Engineer: The target is a bacterial VapC toxin family PIN domain ribonuclease: MILVDTSVWIDHLRYRDVQLKLLLENGMVCVHPMVIGELACGNLKTRETVLDLLQSLPTVRCAENEEVLFFIEQRQLMGRGIGYIDAHLLASTLLEGSVRFWTRDKRLAAIATAFECAFSEPTH

The starting nanobody, numbered sequentially along its chain, is: EVQLVESGGGLVQAGGSLRLSCAASGSISSRLLQRWYRQAPGKQRELVASITSGGFIKYVDSVKGRFTISRDNAENTLYLQMNSLKPEDTAVYYCWDLGDDPDFEDYWGQGTQVTVSS

Co-folded model of the target and the binder:
């Protein structure tokens, strides 16, 4: 299962993303409620159907706020240029050892790679 | 563009069974989410069941354990097996399909009538 970050969803909604389409077709995508919330704050062209899809996909087990605060301290994530939602996504990914995290934010991707939970896009 | 045609509706006594089919045709490239909806007279259209491309299934509570959504990807056909039918299941049943392109266009069938007599 691949947890897909807001950055990748935005790319897919603006242009067809071939890799995300393949993962969706093969049933390999899961969602985090905070990613759904971030997307819902935007201007979605086909809002009703996009939200229908996101809410119909499997939901990852979400880390609680206190778990995320502990995770930030334990892993020293402060000052690395990532936000609180990003920390929620990382913590939730690590709760489920079989989940990989896909982001196109360079700093967040580097952190996910260091935690050995990053999804690596195929080159070319 | 996807075209959807429902079949298998009809009149059945309470406790009976029906199997609805929804045949898809046209430019079928990918189908991320497929659903059955129903609309009873004087009521709003409601979700009955959904299935994702990965086979993740959801049901409305009122049909759980009685209805089964399934599909045959080789025949581009979606099914709804309806068992233990009740008069409150009487409705026009619609299939619905979500397109895969950036526009996320949805498509509706014309509907098939299901009538459950007491």
């Amino acid at each position: 299962m691949i947890l897909v970050d807001t950055s990748v969803w935005i790319d897919h909604l603006r242009y067809r993303d071939v890799q995300l389409k393949l993962l969706l077709e093969n049933g390999m995508v899961c969602v985090h409620p905070m990613v759904i919330g971030e997307l819902a704050c935007g201007n979605l062209k086909t809002r009703e159907t996009v939200l229908d899809l996101l809410q119909s996909l499997p939901t990852v087990r979400c880390a609680e706020n206190e778990e995320v605060l502990f995770f930030i301290e334990q892993r020293q994530l402060m000052g690395r240029g990532i936000g609180y939602i990003d920390a929620h996504l990382l913590a939730s990914t690590l709760l489920e050892g079989s989940v990989r995290f896909w982001t196109r934010d360079k700093r967040l991707a580097a952190i996910a790679t260091a935690f050995e939970c990053a999804f690596s896009e195929p080159t070319h | 563009e996807v075209q959807l045609v429902e079949s298998g509706g009809g009149l059945v006594q309470a406790g009976g069974s029906l199997r609805l089919s929804c045949a898809a045709s046209g430019s079928i490239s990918s189908r991320l989410l497929q659903r059955w909806y129903r609309q009873a007279p004087g009521k709003q259209r409601e979700l009955v069941a959904s299935i994702t491309s990965g086979g993740f299934i959801k049901y409305v509570d009122s049909v759980k354990g009685r209805f089964t959504i399934s599909r045959d990807n080789a025949e581009n056909t979606l099914y709804l097996q309806m068992n233990s039918l009740k008069p409150e299941d009487t409705a026009v049943y619609y299939c619905w399909d979500l397109g895969d392109d950036p526009d996320f266009e949805d498509y509706w069938g014309q509907g098939t009538q299901v009538t459950v007599s007491s």

Analyst: All the structures and binding changes here are computed predictions, not observations.

Engineer: Binder L32 in CDR1 packs against target L24 and L53. Does L32F weaken binding?

Analyst: Yes, predicted binding is far weaker, so the starting design remains the reference. No reliable pose emerges. The ring may be too bulky for the space between those leucines.

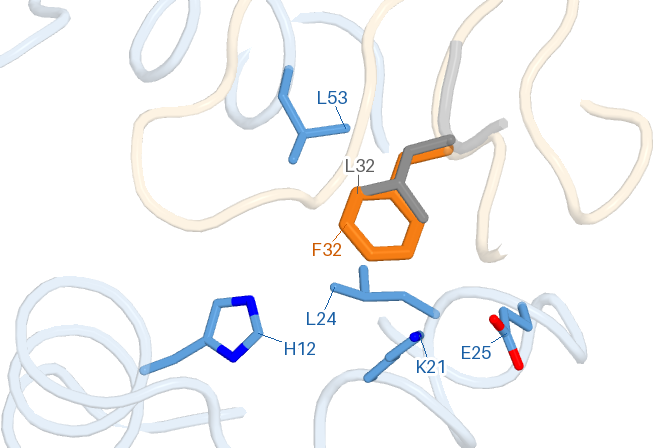
L32F near target L24 and L53, with the old side chain gray, the new one orange and target residues blue. Here and below, any dashes link polar atoms that lie close in one sampled model; the text counts only contacts that most of the models share.

Engineer: Binder D100 in CDR3 forms a salt bridge with target K21 but lies near the like-charged E25. Is D100H an improvement?

Analyst: Yes, a predicted improvement, and it becomes the reference. Histidine hydrogen-bonds to target H12 and packs against H12 and K21, while binder D101 takes over the salt bridge. Easing the repulsion while keeping K21 paired may explain it.

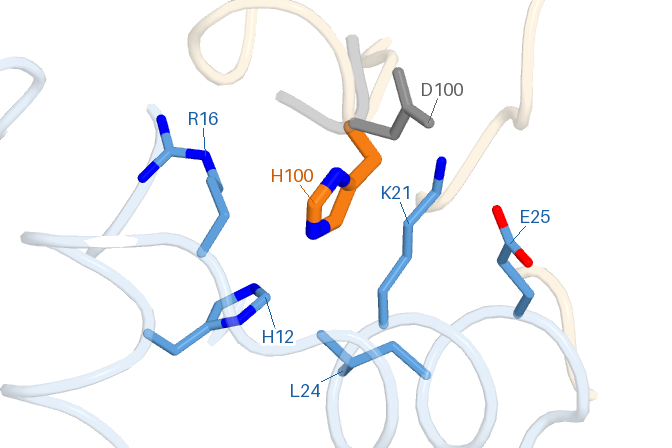
D100H beside target H12, K21 and E25.

Engineer: Binder F56 in CDR2 rests on target L57 and P58. What happens with F56V?

Analyst: Predicted binding drops sharply. Valine keeps only P58, and binder R35 loses its hydrogen bonds to target D52 and S56. The ring may help seat this side of the interface in the current design.

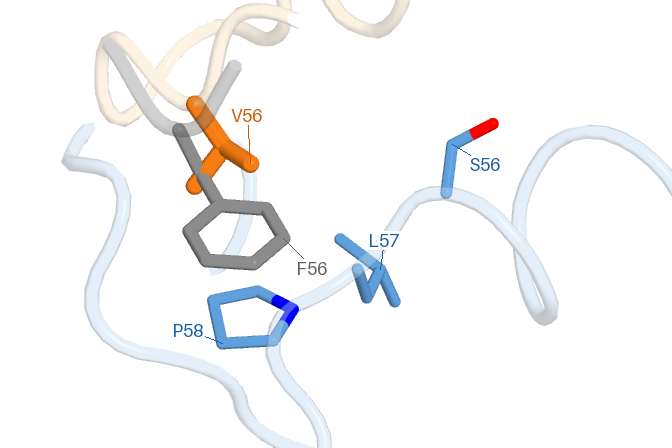
F56V with target S56, L57 and P58.

Engineer: Binder L33 in CDR1 packs on target S56. Is L33H a weaker binder?

Analyst: Much weaker, by prediction, and it has no trustworthy pose. A polar ring may fit poorly where leucine lies against the target helix.

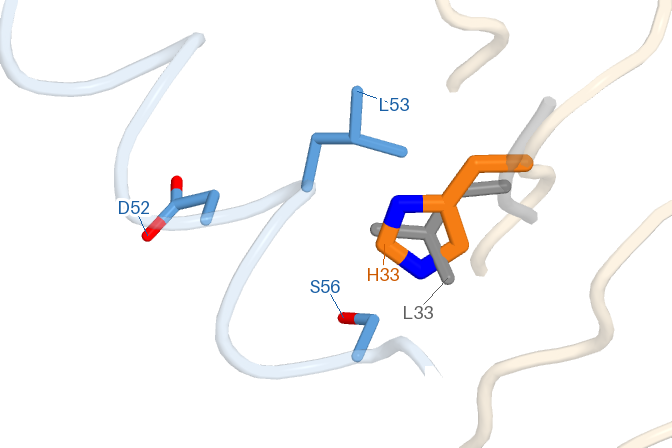
L33H near target D52, L53 and S56.

Engineer: Binder S53 hydrogen-bonds to the backbone of target L24, G54 grazes target G27, and L98 packs on target T49. Does S53Y/G54R/L98Q beat the reference?

Analyst: No, it's a large predicted step backward, with no dependable placement. Tyrosine and arginine could crowd CDR2, and glutamine makes a hydrophobic contact polar, but I can't separate their effects.

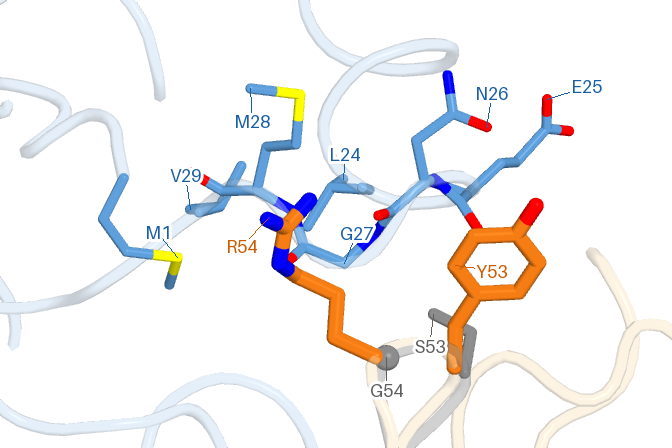
S53Y/G54R overlaid on the earlier design's pose, near target L24, E25 and G27.

Engineer: What does S53T alone do, given that serine's bond to the target L24 backbone?

Analyst: Predicted binding stays put, and so does the reference. Threonine gives up the bond and packs on target E25, which suggests the bond is replaceable.

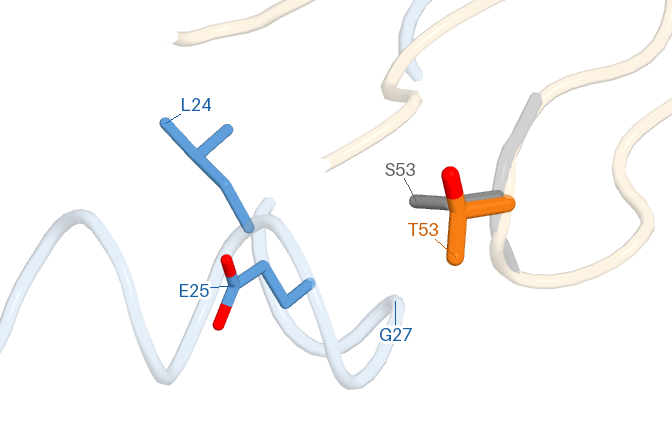
S53T with target L24, E25 and G27.

Engineer: Back at binder L33, against target S56, does L33N weaken binding?

Analyst: Yes, greatly in the prediction, and the complex has no convincing pose. Asparagine is close to leucine in size, so together with the histidine result this suggests a need for hydrophobic character.

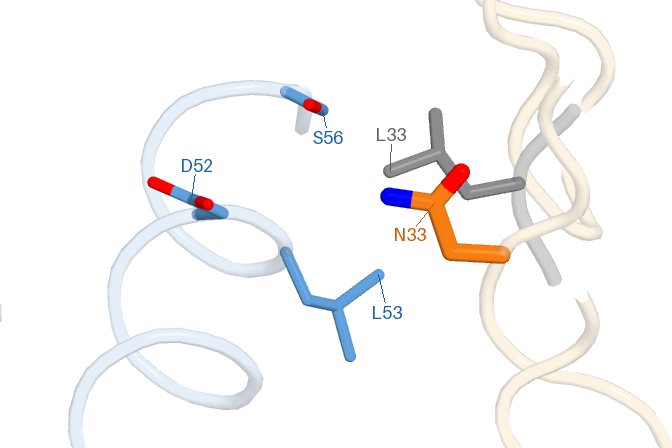
L33N beside target D52, L53 and S56.

Engineer: Binder S30 in CDR1 packs on target E25 and hydrogen-bonds to it. Is S30R better?

Analyst: No, it's predicted to be on par, so we keep serine. Arginine touches E25 but forms no salt bridge, so the opposite charges seem to bring little benefit.

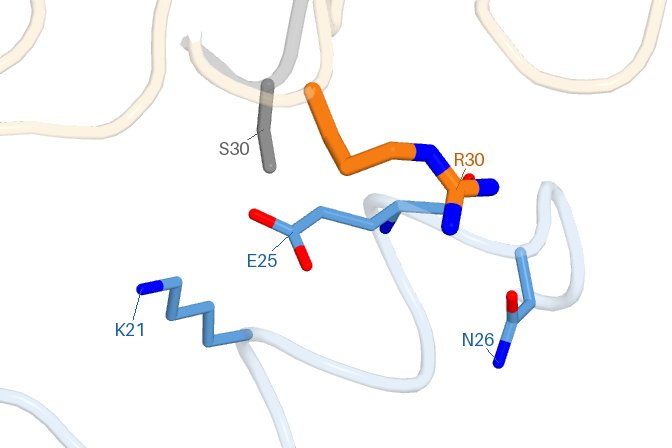
S30R near target K21, E25 and N26.

Engineer: Binder R35 packs and forms a salt bridge with target D52, and hydrogen-bonds to its backbone and to target S56. What happens with R35K?

Analyst: Predicted binding increases, and this is the new reference. Lysine keeps only the salt bridge, while binder L33 gains packing on target D52 and L53. The slimmer cation may let that leucine settle closer.

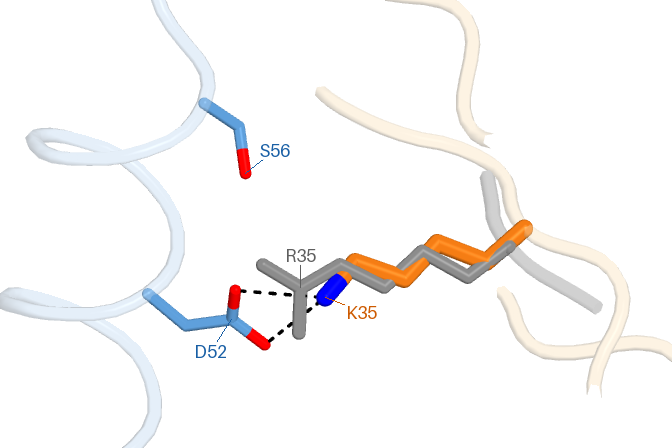
R35K with target D52 and S56.

Engineer: Does S30P weaken binding, given the hydrogen bond from binder S30 to target E25?

Analyst: Not weaker, just equivalent in the prediction, and it isn't kept. Proline still packs on E25 without the bond, so this position appears tolerant.

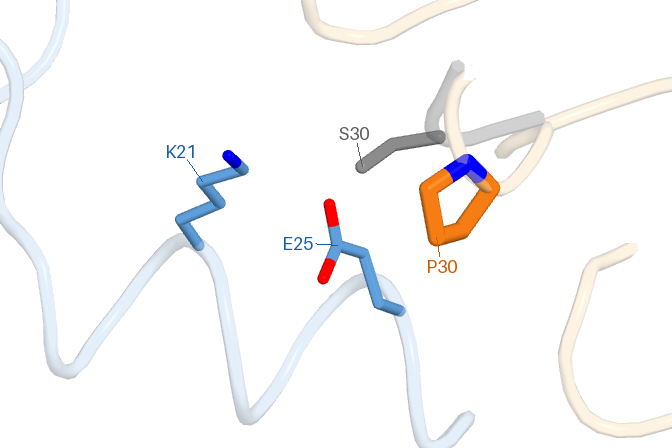
S30P beside target K21 and E25.

Engineer: Binder S30 contacts target E25, S53 contacts L24 and E25, and D106 in CDR3 packs on target T49. Is S30P/S53A/D106T an improvement?

Analyst: No, it's modelled as level, and the reference stands. Proline stays on E25, alanine and threonine only brush the target, and binder F104 loses its backbone hydrogen bond to T49. The contacts don't explain why these losses cost so little.

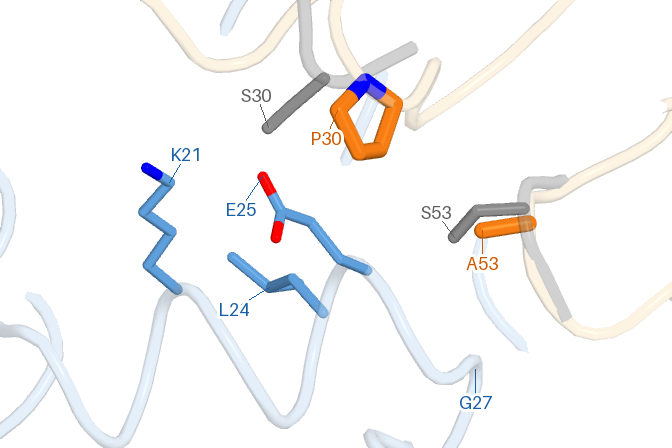
S30P and S53A near target K21, L24, E25 and G27.

Engineer: And S53A alone, where serine bonds to the target L24 backbone and packs on E25?

Analyst: Expected binding holds steady, so the reference is unchanged. Alanine keeps the E25 packing. As with threonine, a small side chain seems sufficient without the bond.

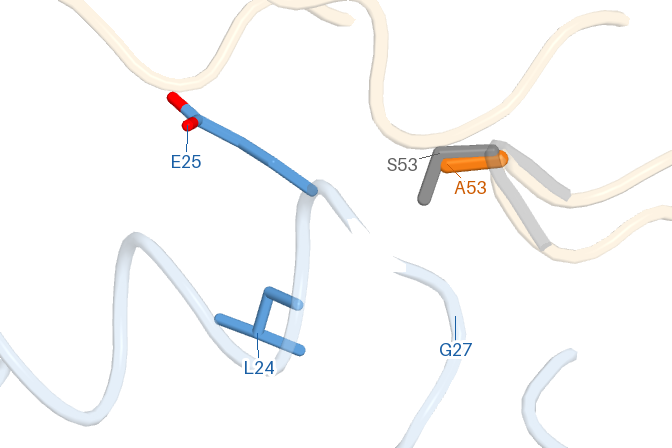
S53A with target L24, E25 and G27.

Engineer: Binder H100 contacts target H12 and K21, S53 contacts L24 and E25, and D106 contacts T49. Is S53A/H100D/D106T weaker?

Analyst: Yes, it's predicted to be weaker. Alanine still packs on E25, and aspartate pairs with K21 but sits near E25's negative charge. Threonine hardly reaches T49. Binder D103 loses a salt bridge to target R16, and binder F104 its bond to T49. These costs may add up, with no single mutation clearly responsible.

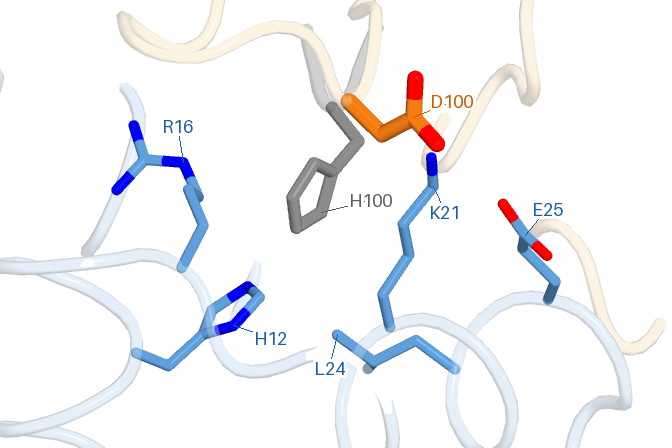
H100D, from the triple mutant, among target H12, R16, K21 and E25.

Engineer: Is H100D by itself an improvement over histidine, with its hydrogen bond to target H12 and packing on K21?

Analyst: No, the prediction is on par, so histidine stays. Aspartate now forms salt bridges with target R16 and K21, with no close approach to E25. Histidine's earlier advantage therefore seems to depend on the surrounding residues.

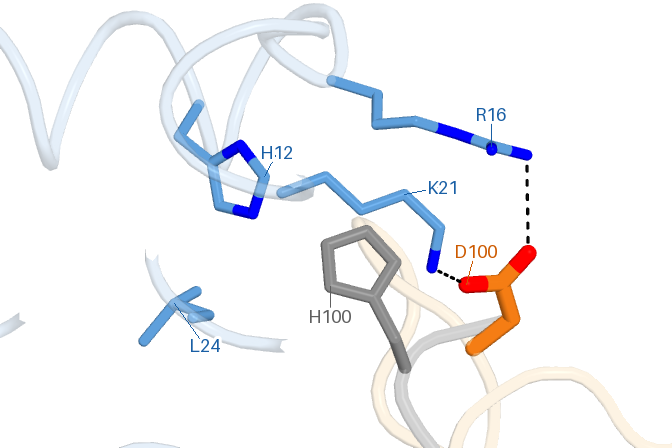
H100D alone, with target H12, R16 and K21.

Engineer: Binder S53 contacts target L24 and E25, F56 covers L57 and P58, and H100 meets H12 and K21. What happens with S53A/F56V/H100D?

Analyst: Predicted binding increases, making this the reference. Alanine packs on E25, valine on P58, and aspartate pairs with K21, while binder T52 gains packing on target S56. The contacts don't really explain the gain, since none of these mutations helped alone. F56V was very costly alongside binder R35, and perhaps K35, lacking the hydrogen bonds that arginine lost, accommodates it better.

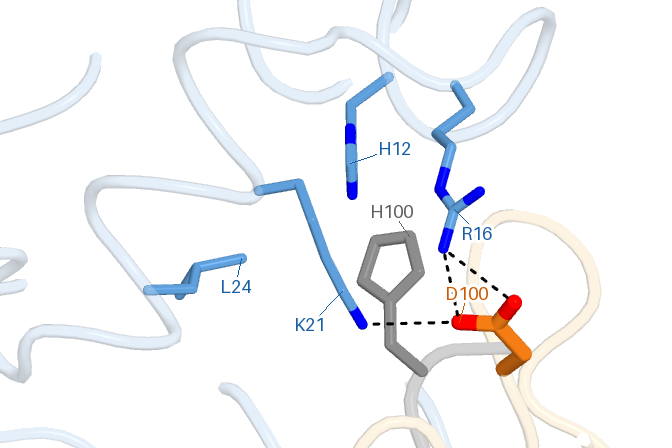
H100D, from S53A/F56V/H100D, near target H12, R16 and K21.

Engineer: Binder F104 in CDR3 packs on target H12, L13, V50 and L53, and its backbone bonds to T49. Binder L98 and D106 also pack on T49. Does L98V/F104G/D106N weaken binding?

Analyst: Yes, the predicted loss is large. Valine still packs on T49 and asparagine hydrogen-bonds to it, but glycine only skims target T46. Stripping the ring from that largely hydrophobic patch is the likeliest cause, though it isn't tested separately.

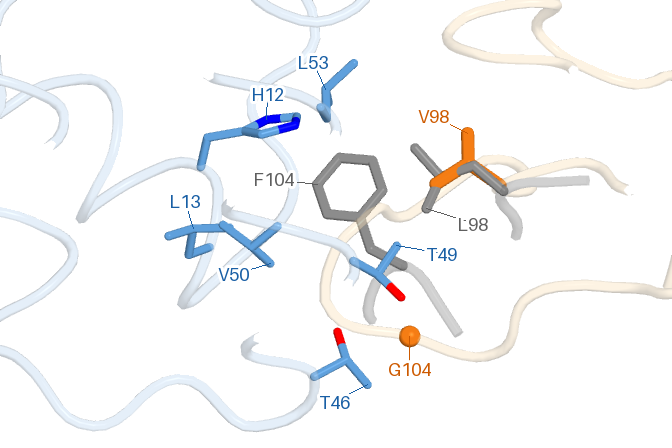
F104G and L98V with target H12, L13, T49, V50 and L53.

Engineer: Binder L32 packs on target L24, E25 and L53, P102 grazes R16, and D106 packs on T49. Is L32N/P102S/D106E an improvement?

Analyst: No, it's a big step backward in the prediction. Serine packs on R16 and glutamate on T49, but asparagine is left almost out of contact. I suspect the lost leucine packing, although the other mutations could contribute.

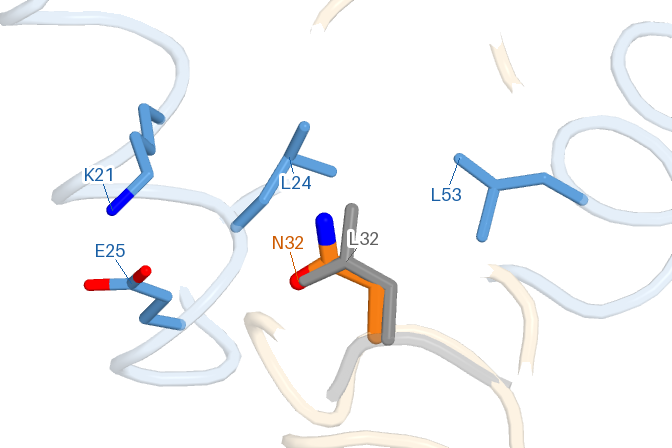
L32N near target L24, E25 and L53.

Engineer: Binder P102 in CDR3 makes only glancing contact with target R16. What does P102W do?

Analyst: Predicted binding decreases, so the reference stays. Tryptophan does pack on R16, so the contacts don't account for the loss. Proline may help hold the loop's shape.

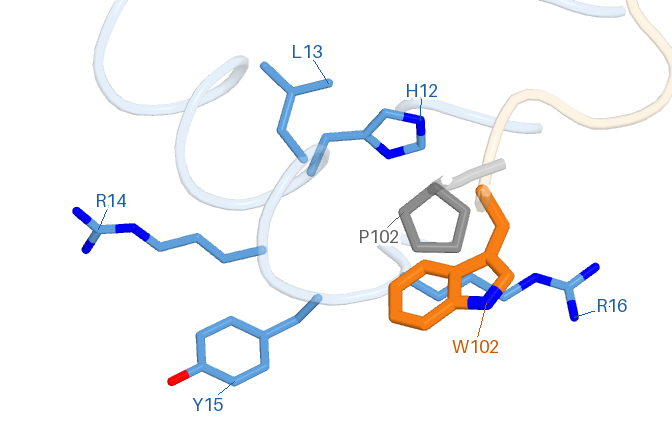
P102W beside target R14, Y15 and R16.

Engineer: Which design is best overall?

Analyst: The one carrying R35K/S53A/F56V, with position 100 back at its original aspartate. It has a confidently modelled interface and is predicted to bind far better than the start: EVQLVESGGGLVQAGGSLRLSCAASGSISSRLLQKWYRQAPGKQRELVASITAGGVIKYVDSVKGRFTISRDNAENTLYLQMNSLKPEDTAVYYCWDLGDDPDFEDYWGQGTQVTVSS

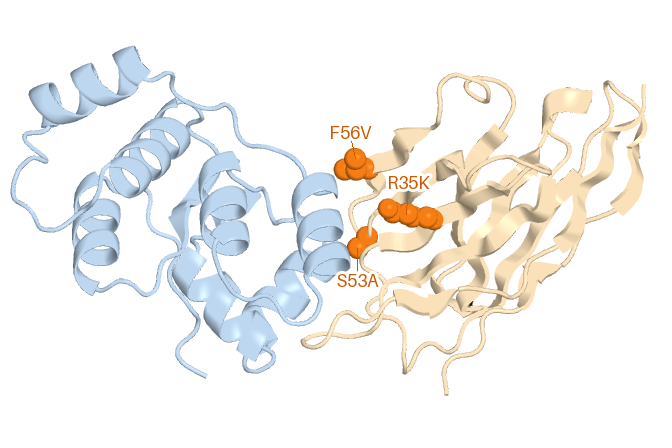
The final complex, with the target pale blue, the binder pale orange and side chains that differ from the start as orange spheres.

Engineer: So what does this target want from a binder?

Analyst: The predictions favor hydrophobic side chains fitted to its helices. Binder L32 covers target L24 and L53, L33 lies on D52, L53 and S56, and F104 sits against H12, L13, V50 and L53. Around them, they favor complementary charge: lysine over arginine at binder 35 for target D52, and an aspartate at 100 or 101 for target K21, preferably clear of E25.

Binder position 30 is forgiving, and 53 accepts serine, threonine or alanine. Positions 56 and 100 depend on context, with valine at 56 favored only in combination with K35, A53 and D100.

The predictions argue against an aromatic ring at binder 32, polar residues at 33 and tryptophan at 102. Less certainly, because these mutations came in groups, they also discourage a polar residue at 32, bulk at 53 and 54, and removing the F104 ring.